Client: A tryptophan sits in a loop at the heart of this site, on a bacterial M67 family peptidase. I have a 68-residue minibinder designed against it.

The target sequence is MCNSRWWLQIFKWWCLVVIIKEEINNQLKRICEVGFPDEVCGVLIGKIEDNNFVISDFKICENTNHERSIDRYELNPKDFMSAEKYAKNHGLDIVGIYHSHPSHPAIASETDKLYAWPGFIYLIYSIYENHYKDLIGWIINEELDKFEATKISIS

The starting binder is MPRWERLNRRFRRQFRKLLRIYRRTGSREFVQALHNRFMRRMAREIRSEEDYVAYLSHRRSFERVFGR

Predicted starting complex, target first:
């Protein structure tokens, strides 16, 4: 815990809570299960309120990684830009990215840092034998170049 | 390495530099000025939709972390 004045005005990732609606979480689980054994990905849409990332919608993005390992993803940029326009038109924002780890734990990897943007939430859904197993939320600690786990609250 | 990945790494290095500068100076205004100058240079480097996504995302990162 740090109470330095310098840090009171900078976004503090360890105080973050990801709040995701139950119906949205269930849809994401299903999308990740249906995509097994392929890695699926997309964007999380909602608002940032105080230290809370409130997820209320999502969009699927084509994973353009056809020749990499199963646990790597690449977001189709046109889908990303379309989702940003959609979010703006609804008074919302892209607050993060989700992707699946088929047959792997929901642990952020070095290759996941490809999209590590400060102030974004990263949800990883672990799927084994086409069934949801685990969900972990991550945020990048840019100073340490490390993903740190977030608290997830389902509403 | 694809071009957008190289740009993304440059954005991240600059972001870490801005964090260090803010910690040393406490000046959001100074950090904002440095960020604005850097982003103008990076805008001239955009050649693909992937580049643009990285650019937009890092602009958003600055706004979220530094409060602008």
């Amino acid at each position: 815990m740090c109470n330095s004045r310098w840090w009171l005005q900078i976004f503090k990732w360890w105080c973050l809570v990801v709040i995701i609606k139950e119906e949205i979480n269930n849809q994401l689980k299903r999308i990740c299960e249906v995509g097994f054994p392929d890695e699926v990905c997309g964007v999380l849409i909602g608002k940032i309120e105080d230290n809370n990332f409130v997820i209320s919608d999502f969009k699927i993005c084509e994973n353009t990684n056809h020749e990499r390992s199963i646990d790597r993803y690449e977001l189709n940029p046109k889908d990303f830009m379309s989702a940003e326009k959609y979010a703006k038109n609804h008074g919302l924002d892209i607050v993060g990215i989700y992707h699946s780890h088929p047959s792997h734990p929901a642990i952020a990897s070095e290759t996941d840092k490809l999209y590590a943007w400060p102030g974004f939430i990263y949800l990883i859904y672990s799927i084994y034998e086409n069934h949801y197993k685990d969900l972990i939320g991550w945020i990048i600690n840019e100073e340490l170049d490390k993903f740190e786990a977030t608290k997830i609250s389902i509403s | 390495m694809p071009r957008w990945e190289r740009l993304n790494r440059r954005f991240r290095r600059q972001f870490r530099k801005l964090l260090r500068i803010y910690r040393r100076t406490g000046s959001r205004e100074f950090v904002q000025a440095l960020h604005n100058r850097f982003m103008r240079r990076m805008a001239r480097e955009i050649r693909s939709e992937e580049d643009y996504v990285a650019y937009l995302s890092h602009r958003r990162s600055f706004e979220r972390v530094f409060g602008r």

Consultant: That residue is the target's Trp117, which the binder approaches with its first and third helices. Every structure and outcome here comes from computer modelling, not measurement. Each candidate is built on the best design so far, the incumbent, and compared with it.

Client: Describe the binding consequence of R64Y.

Consultant: Decline, as predicted. Arg64, on the binder's third helix, forms a salt bridge with target Asp93 and hydrogen bonds to the backbone of Ile94 and Gly119. Tyrosine keeps the packing and adds target Val95, but gives up the bridge and the Gly119 bond, which probably explains the loss.

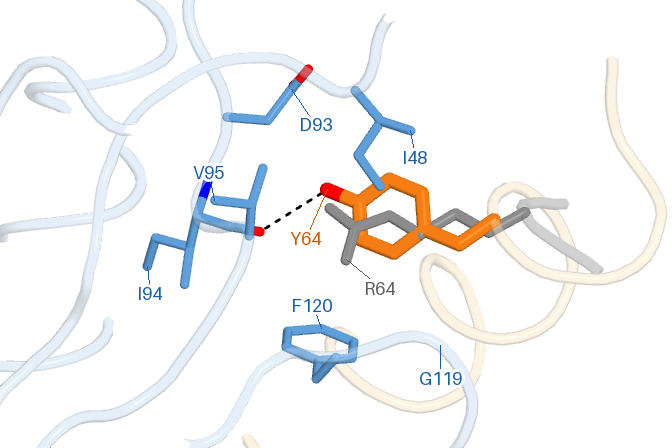
R64Y near target Asp93, Ile94 and Gly119, with the old side chain gray, the new one orange and target residues blue. Only one of the repeated predictions is pictured each time, with dashes for its possible hydrogen bonds; only those that persist from model to model count as bonds in the text.

Client: Rate L19E as positive, negative or null for affinity.

Consultant: Negative, the prediction says. Leu19 on the binder's first helix rests against target Glu142. Glutamate finds no lasting partner and the binder sits differently, plausibly because this acidic loop repels it.

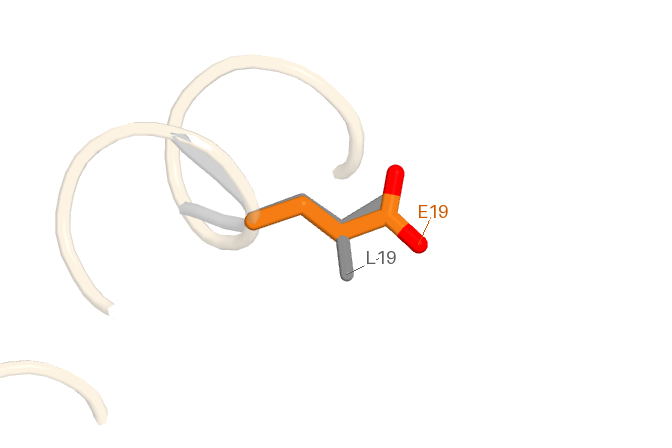
L19E, with the old binder laid onto the new pose.

Client: True or false: R12Q would cost the binder some binding.

Consultant: True, binding is predicted to fall. Binder Arg12 pairs with target Glu142 and Asp145. Glutamine bonds to the backbone of target Leu114, but a neutral amide cannot replace those salt bridges, so the charge appears to matter.

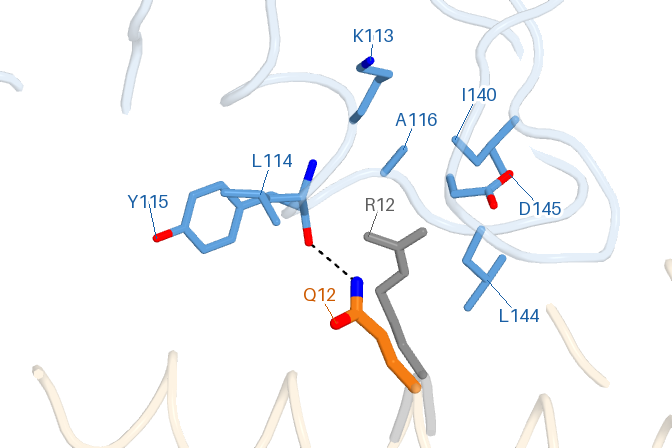
R12Q among target Leu114, Leu144 and Asp145.

Client: Does Y22S weaken or strengthen the grip?

Consultant: It strengthens the modelled grip, and this candidate becomes the incumbent. Tyr22 on the binder's first helix lies against target Ile10. Serine touches target Trp6 instead, and binder Arg28 and Phe66 also gain contact with that tryptophan. Removing the bulky ring may let these surfaces fit together.

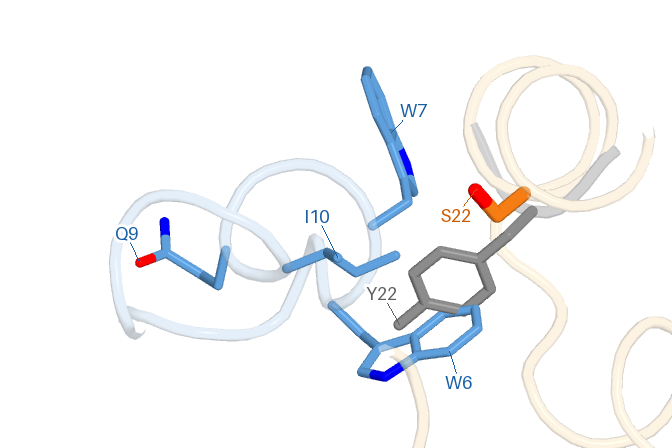
Y22S beside target Trp6, Trp7 and Ile10.

Client: Give me a verdict on N8Q together with S57P.

Consultant: Decline, and a large predicted one. Binder Asn8 hydrogen bonds to target Trp117 and the Leu114 backbone, whereas glutamine merely touches Trp117. Proline keeps serine's contact with target Trp117 and adds Phe120, but tends to distort helices. The binder shifts and its Arg12 loses target Glu142. Either replacement could be responsible.

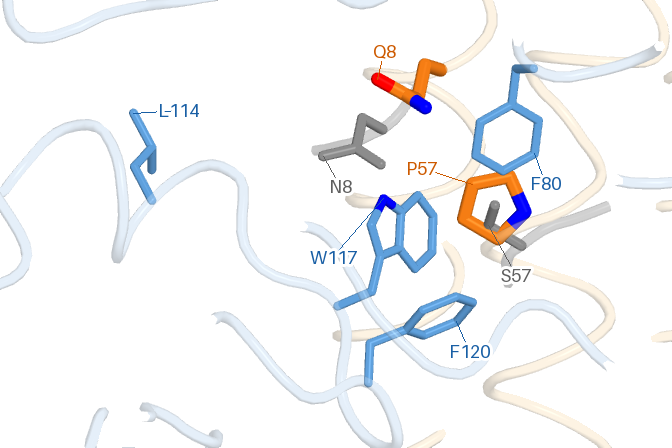
N8Q and S57P around target Leu114, Trp117 and Phe120.

Client: Is F66N positive, negative or null?

Consultant: Strongly negative, by computation. Phe66, late in the binder's third helix, nestles against target Trp6 and Ile10, and its backbone bonds to Trp6. Asparagine holds none of this, and the binder moves. That greasy patch seems to need a large nonpolar partner.

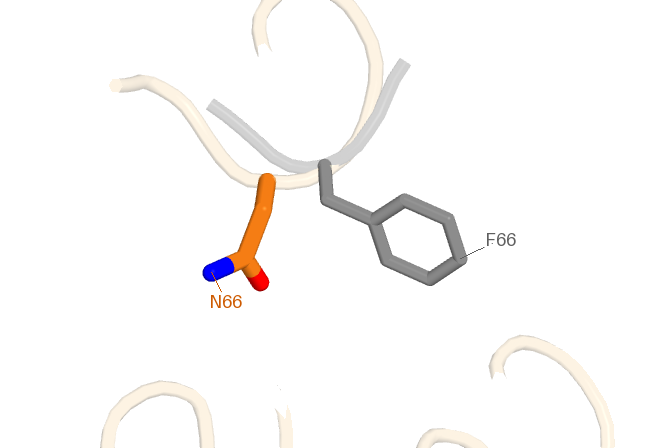
F66N, with the old binder superimposed on the new pose.

Client: True or false: R16F would cost some binding.

Consultant: True, and the expected loss is large. Phenylalanine still touches target Glu142 but cannot form arginine's salt bridge, and neighbouring binder Arg12 loses its own bridge to that glutamate. Packing is apparently a poor substitute for charge here.

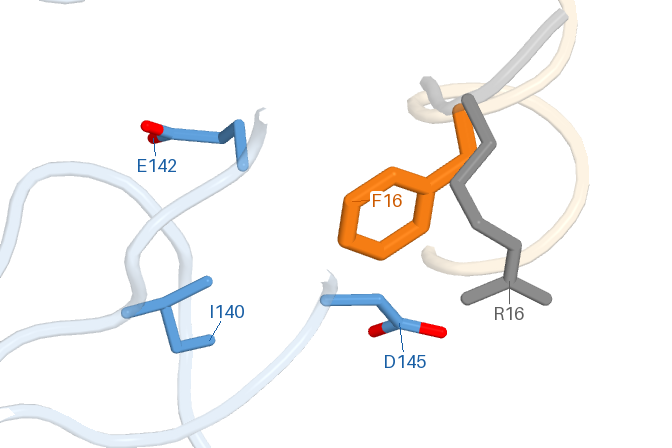
R16F facing target Glu142 and Asp145.

Client: Do S22I and R68H together weaken or strengthen the grip?

Consultant: They weaken it greatly in the model. Isoleucine loses serine's contact with target Trp6, and binder Phe66 stops packing there too. At the binder's tail, histidine drops arginine's bond to the backbone of target Asp50. The two effects cannot be separated.

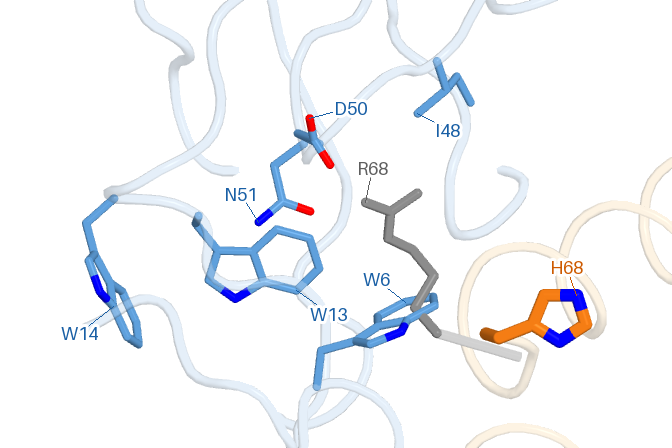
R68H near target Asp50 and Asn51.

Client: Sum up R28I's effect on binding.

Consultant: None is predicted, so the incumbent stays. Arginine and isoleucine both lean on target Trp6 from the binder's second helix, suggesting that this contact needs no charge.

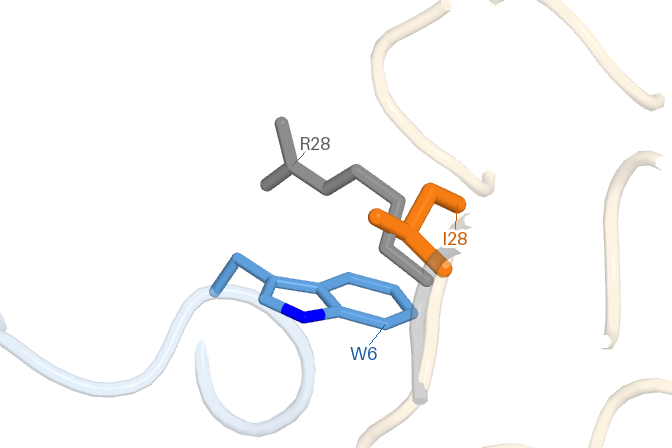
R28I against target Trp6.

Client: How do you rate L19Q with R23K for affinity?

Consultant: Negative, in the prediction. Binder Leu19 meets target Phe11 and Glu143, while binder Arg23 lies against Trp7 and pairs with Glu143. Glutamine and lysine only graze the acidic loop. The aromatic contacts and the salt bridge disappear together, so neither replacement takes the blame alone.

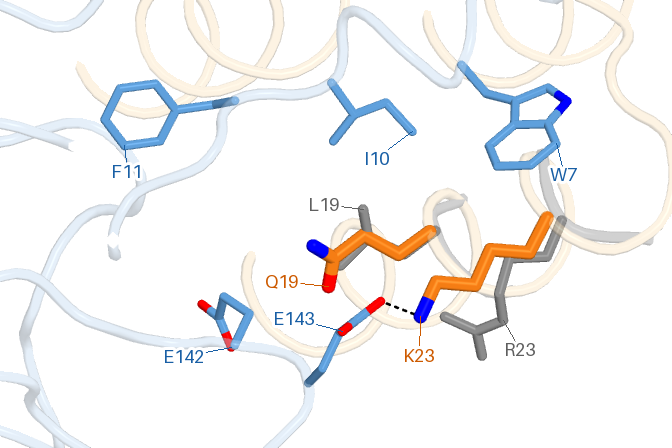
L19Q and R23K near target Trp7, Phe11 and Glu143.

Client: True or false: S57A with R60K would cost some binding.

Consultant: False; it gains predicted binding and becomes the incumbent. Alanine keeps serine's contact with target Trp117 and adds Phe120. Lysine preserves arginine's salt bridges to target Glu84 and Asp93, and binder Leu56 now reaches Glu84. Alanine suits both a helix and an aromatic neighbourhood, which may help, but the gain belongs to the pair.

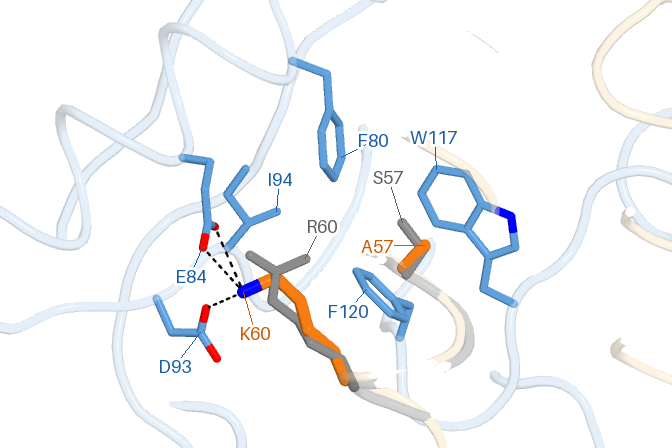
S57A and R60K with target Glu84, Asp93, Trp117 and Phe120.

Client: Would R24F plus S61E loosen or tighten the grip?

Consultant: Loosen it severely, by prediction; the binder can no longer be placed reliably. In the incumbent, Arg24 has no stable target partner, while Ser61 bonds to the backbone of target Pro118. A larger, charged glutamate may not fit there, though no dependable new contacts exist to confirm that.

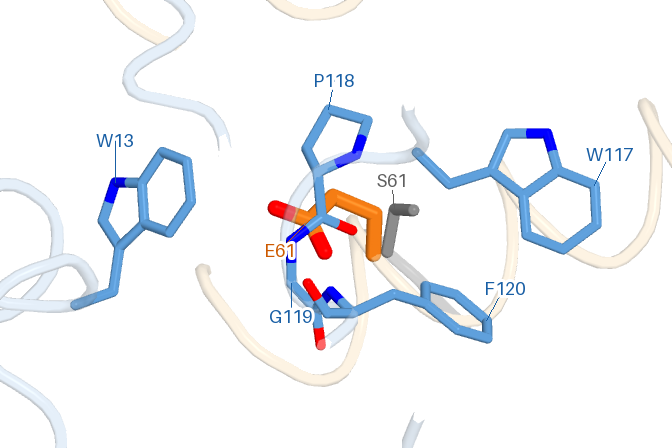
S61E laid onto the earlier pose, near target Trp117, Pro118 and Gly119.

Client: What is the effect of S22V with A57I?

Consultant: None to speak of, as computed, so neither is kept. Valine extends serine's contact with target Trp6 to Trp7, Ile10 and Phe11, and isoleucine adds target Phe80. However, binder Asn8 loses its hydrogen bonds, perhaps offsetting the extra packing.

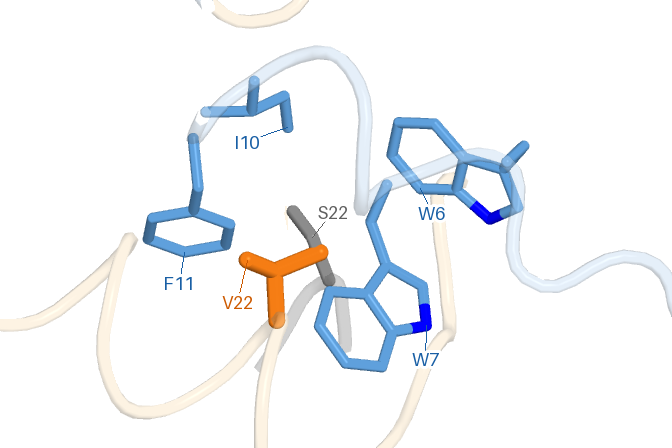
S22V among target Trp6, Trp7, Ile10 and Phe11.

Client: Rate P2E with W4Y as positive, negative or null.

Consultant: Null is the expectation, and the incumbent stands. Glutamate loses proline's contact with target Tyr115. Tyrosine lies against Tyr115 as the binder's tryptophan does, and bonds to target Trp117 while binder Asn8 switches to the Ala116 backbone. It looks like an even trade.

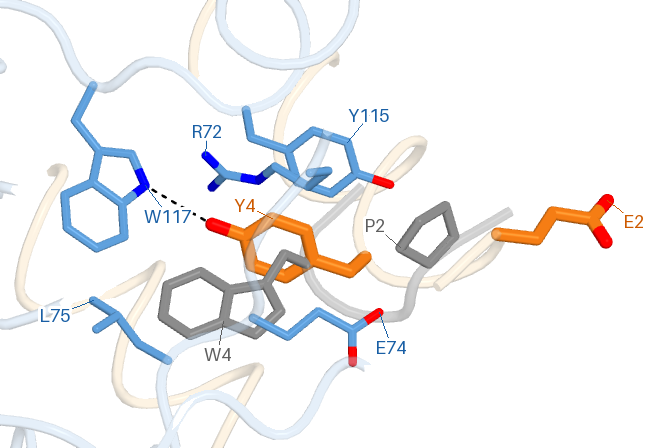
P2E and W4Y near target Tyr115 and Trp117.

Client: True or false: E50R would cost some binding.

Consultant: False; modelled binding improves, making this the incumbent. Glu50, early in the binder's third helix, simply touches target Pro77. Arginine keeps that contact and adds hydrogen bonds to target Thr64 and the Leu75 backbone. Its reach and its ability to donate hydrogen bonds probably account for the gain.

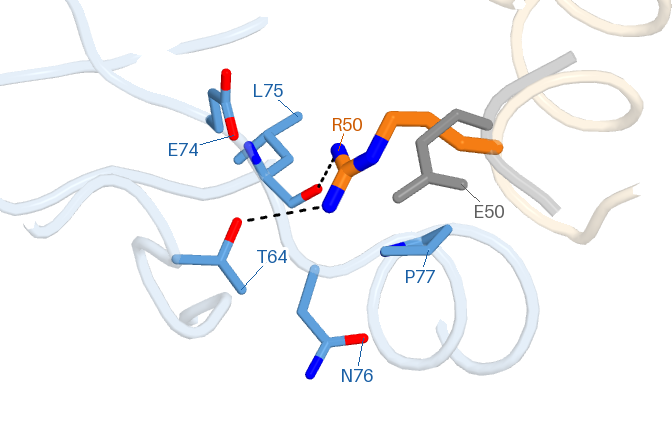
E50R with target Thr64, Leu75 and Pro77.

Client: Does E49A weaken or strengthen the grip?

Consultant: Neither; the predicted grip is essentially unchanged, and the binder keeps Glu49. Glutamate lies across target Pro77, Lys78 and Met81, whereas alanine reaches only Pro77, so the other contacts seem to add little.

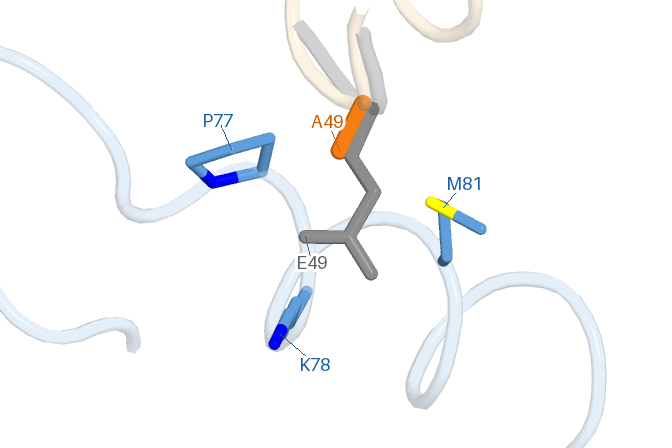
E49A beside target Pro77, Lys78 and Met81.

Client: Describe R28H with A57L.

Consultant: Decline, in the model. Histidine keeps arginine's contact with target Trp6, and leucine adds target Phe80 to alanine's partners. Yet binder Val53 loses target Trp117, and binder Arg12 and Arg68 lose their links to Asp145 and Asn51. Leucine may crowd the interface, but isoleucine is tolerated there in another pairing, and histidine could contribute.

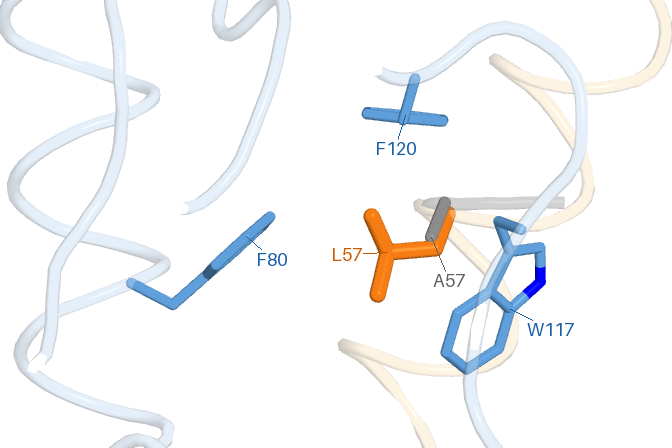
A57L against target Phe80, Trp117 and Phe120.

Client: Which design comes out best overall?

Consultant: The incumbent carrying Y22S, E50R, S57A and R60K. It is predicted to bind far better than the start, with a confidently modelled interface.

Its sequence is MPRWERLNRRFRRQFRKLLRISRRTGSREFVQALHNRFMRRMAREIRSERDYVAYLAHRKSFERVFGR

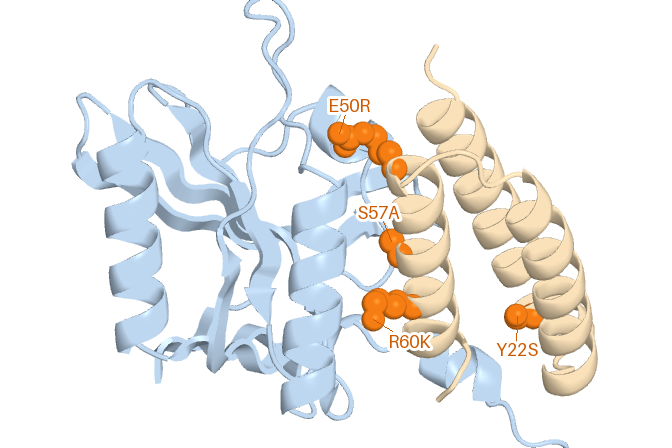
The final complex, with the target pale blue, the binder pale orange and side chains that differ from the start as orange spheres.

Client: What does this target want from a binder?

Consultant: The predictions favor positive charge facing its acidic patches: binder Arg12 and Arg16 at the loop around target Glu142, and binder Arg64 at Asp93, with lysine or arginine alongside at 60. They also favor arginine at binder position 50, donating hydrogen bonds to target Thor64 and Leu75.

Against the target's greasy helix from Trp6 to Phe11, they favor binder Phe66, Leu19 and a small residue at 22, probably supported by Arg23. Around target Trp117 and Pro118, they favor compact binder residues, Asn8, Ala57 and Ser61, though that evidence comes from paired replacements. Binder positions 2, 4, 28 and 49 appear more forgiving.

They disfavor an acid at binder position 19, neutral replacements for the arginines at 12, 16 and 64, and a small polar residue at 66. More tentatively, they warn against proline at 57 and glutamate at 61.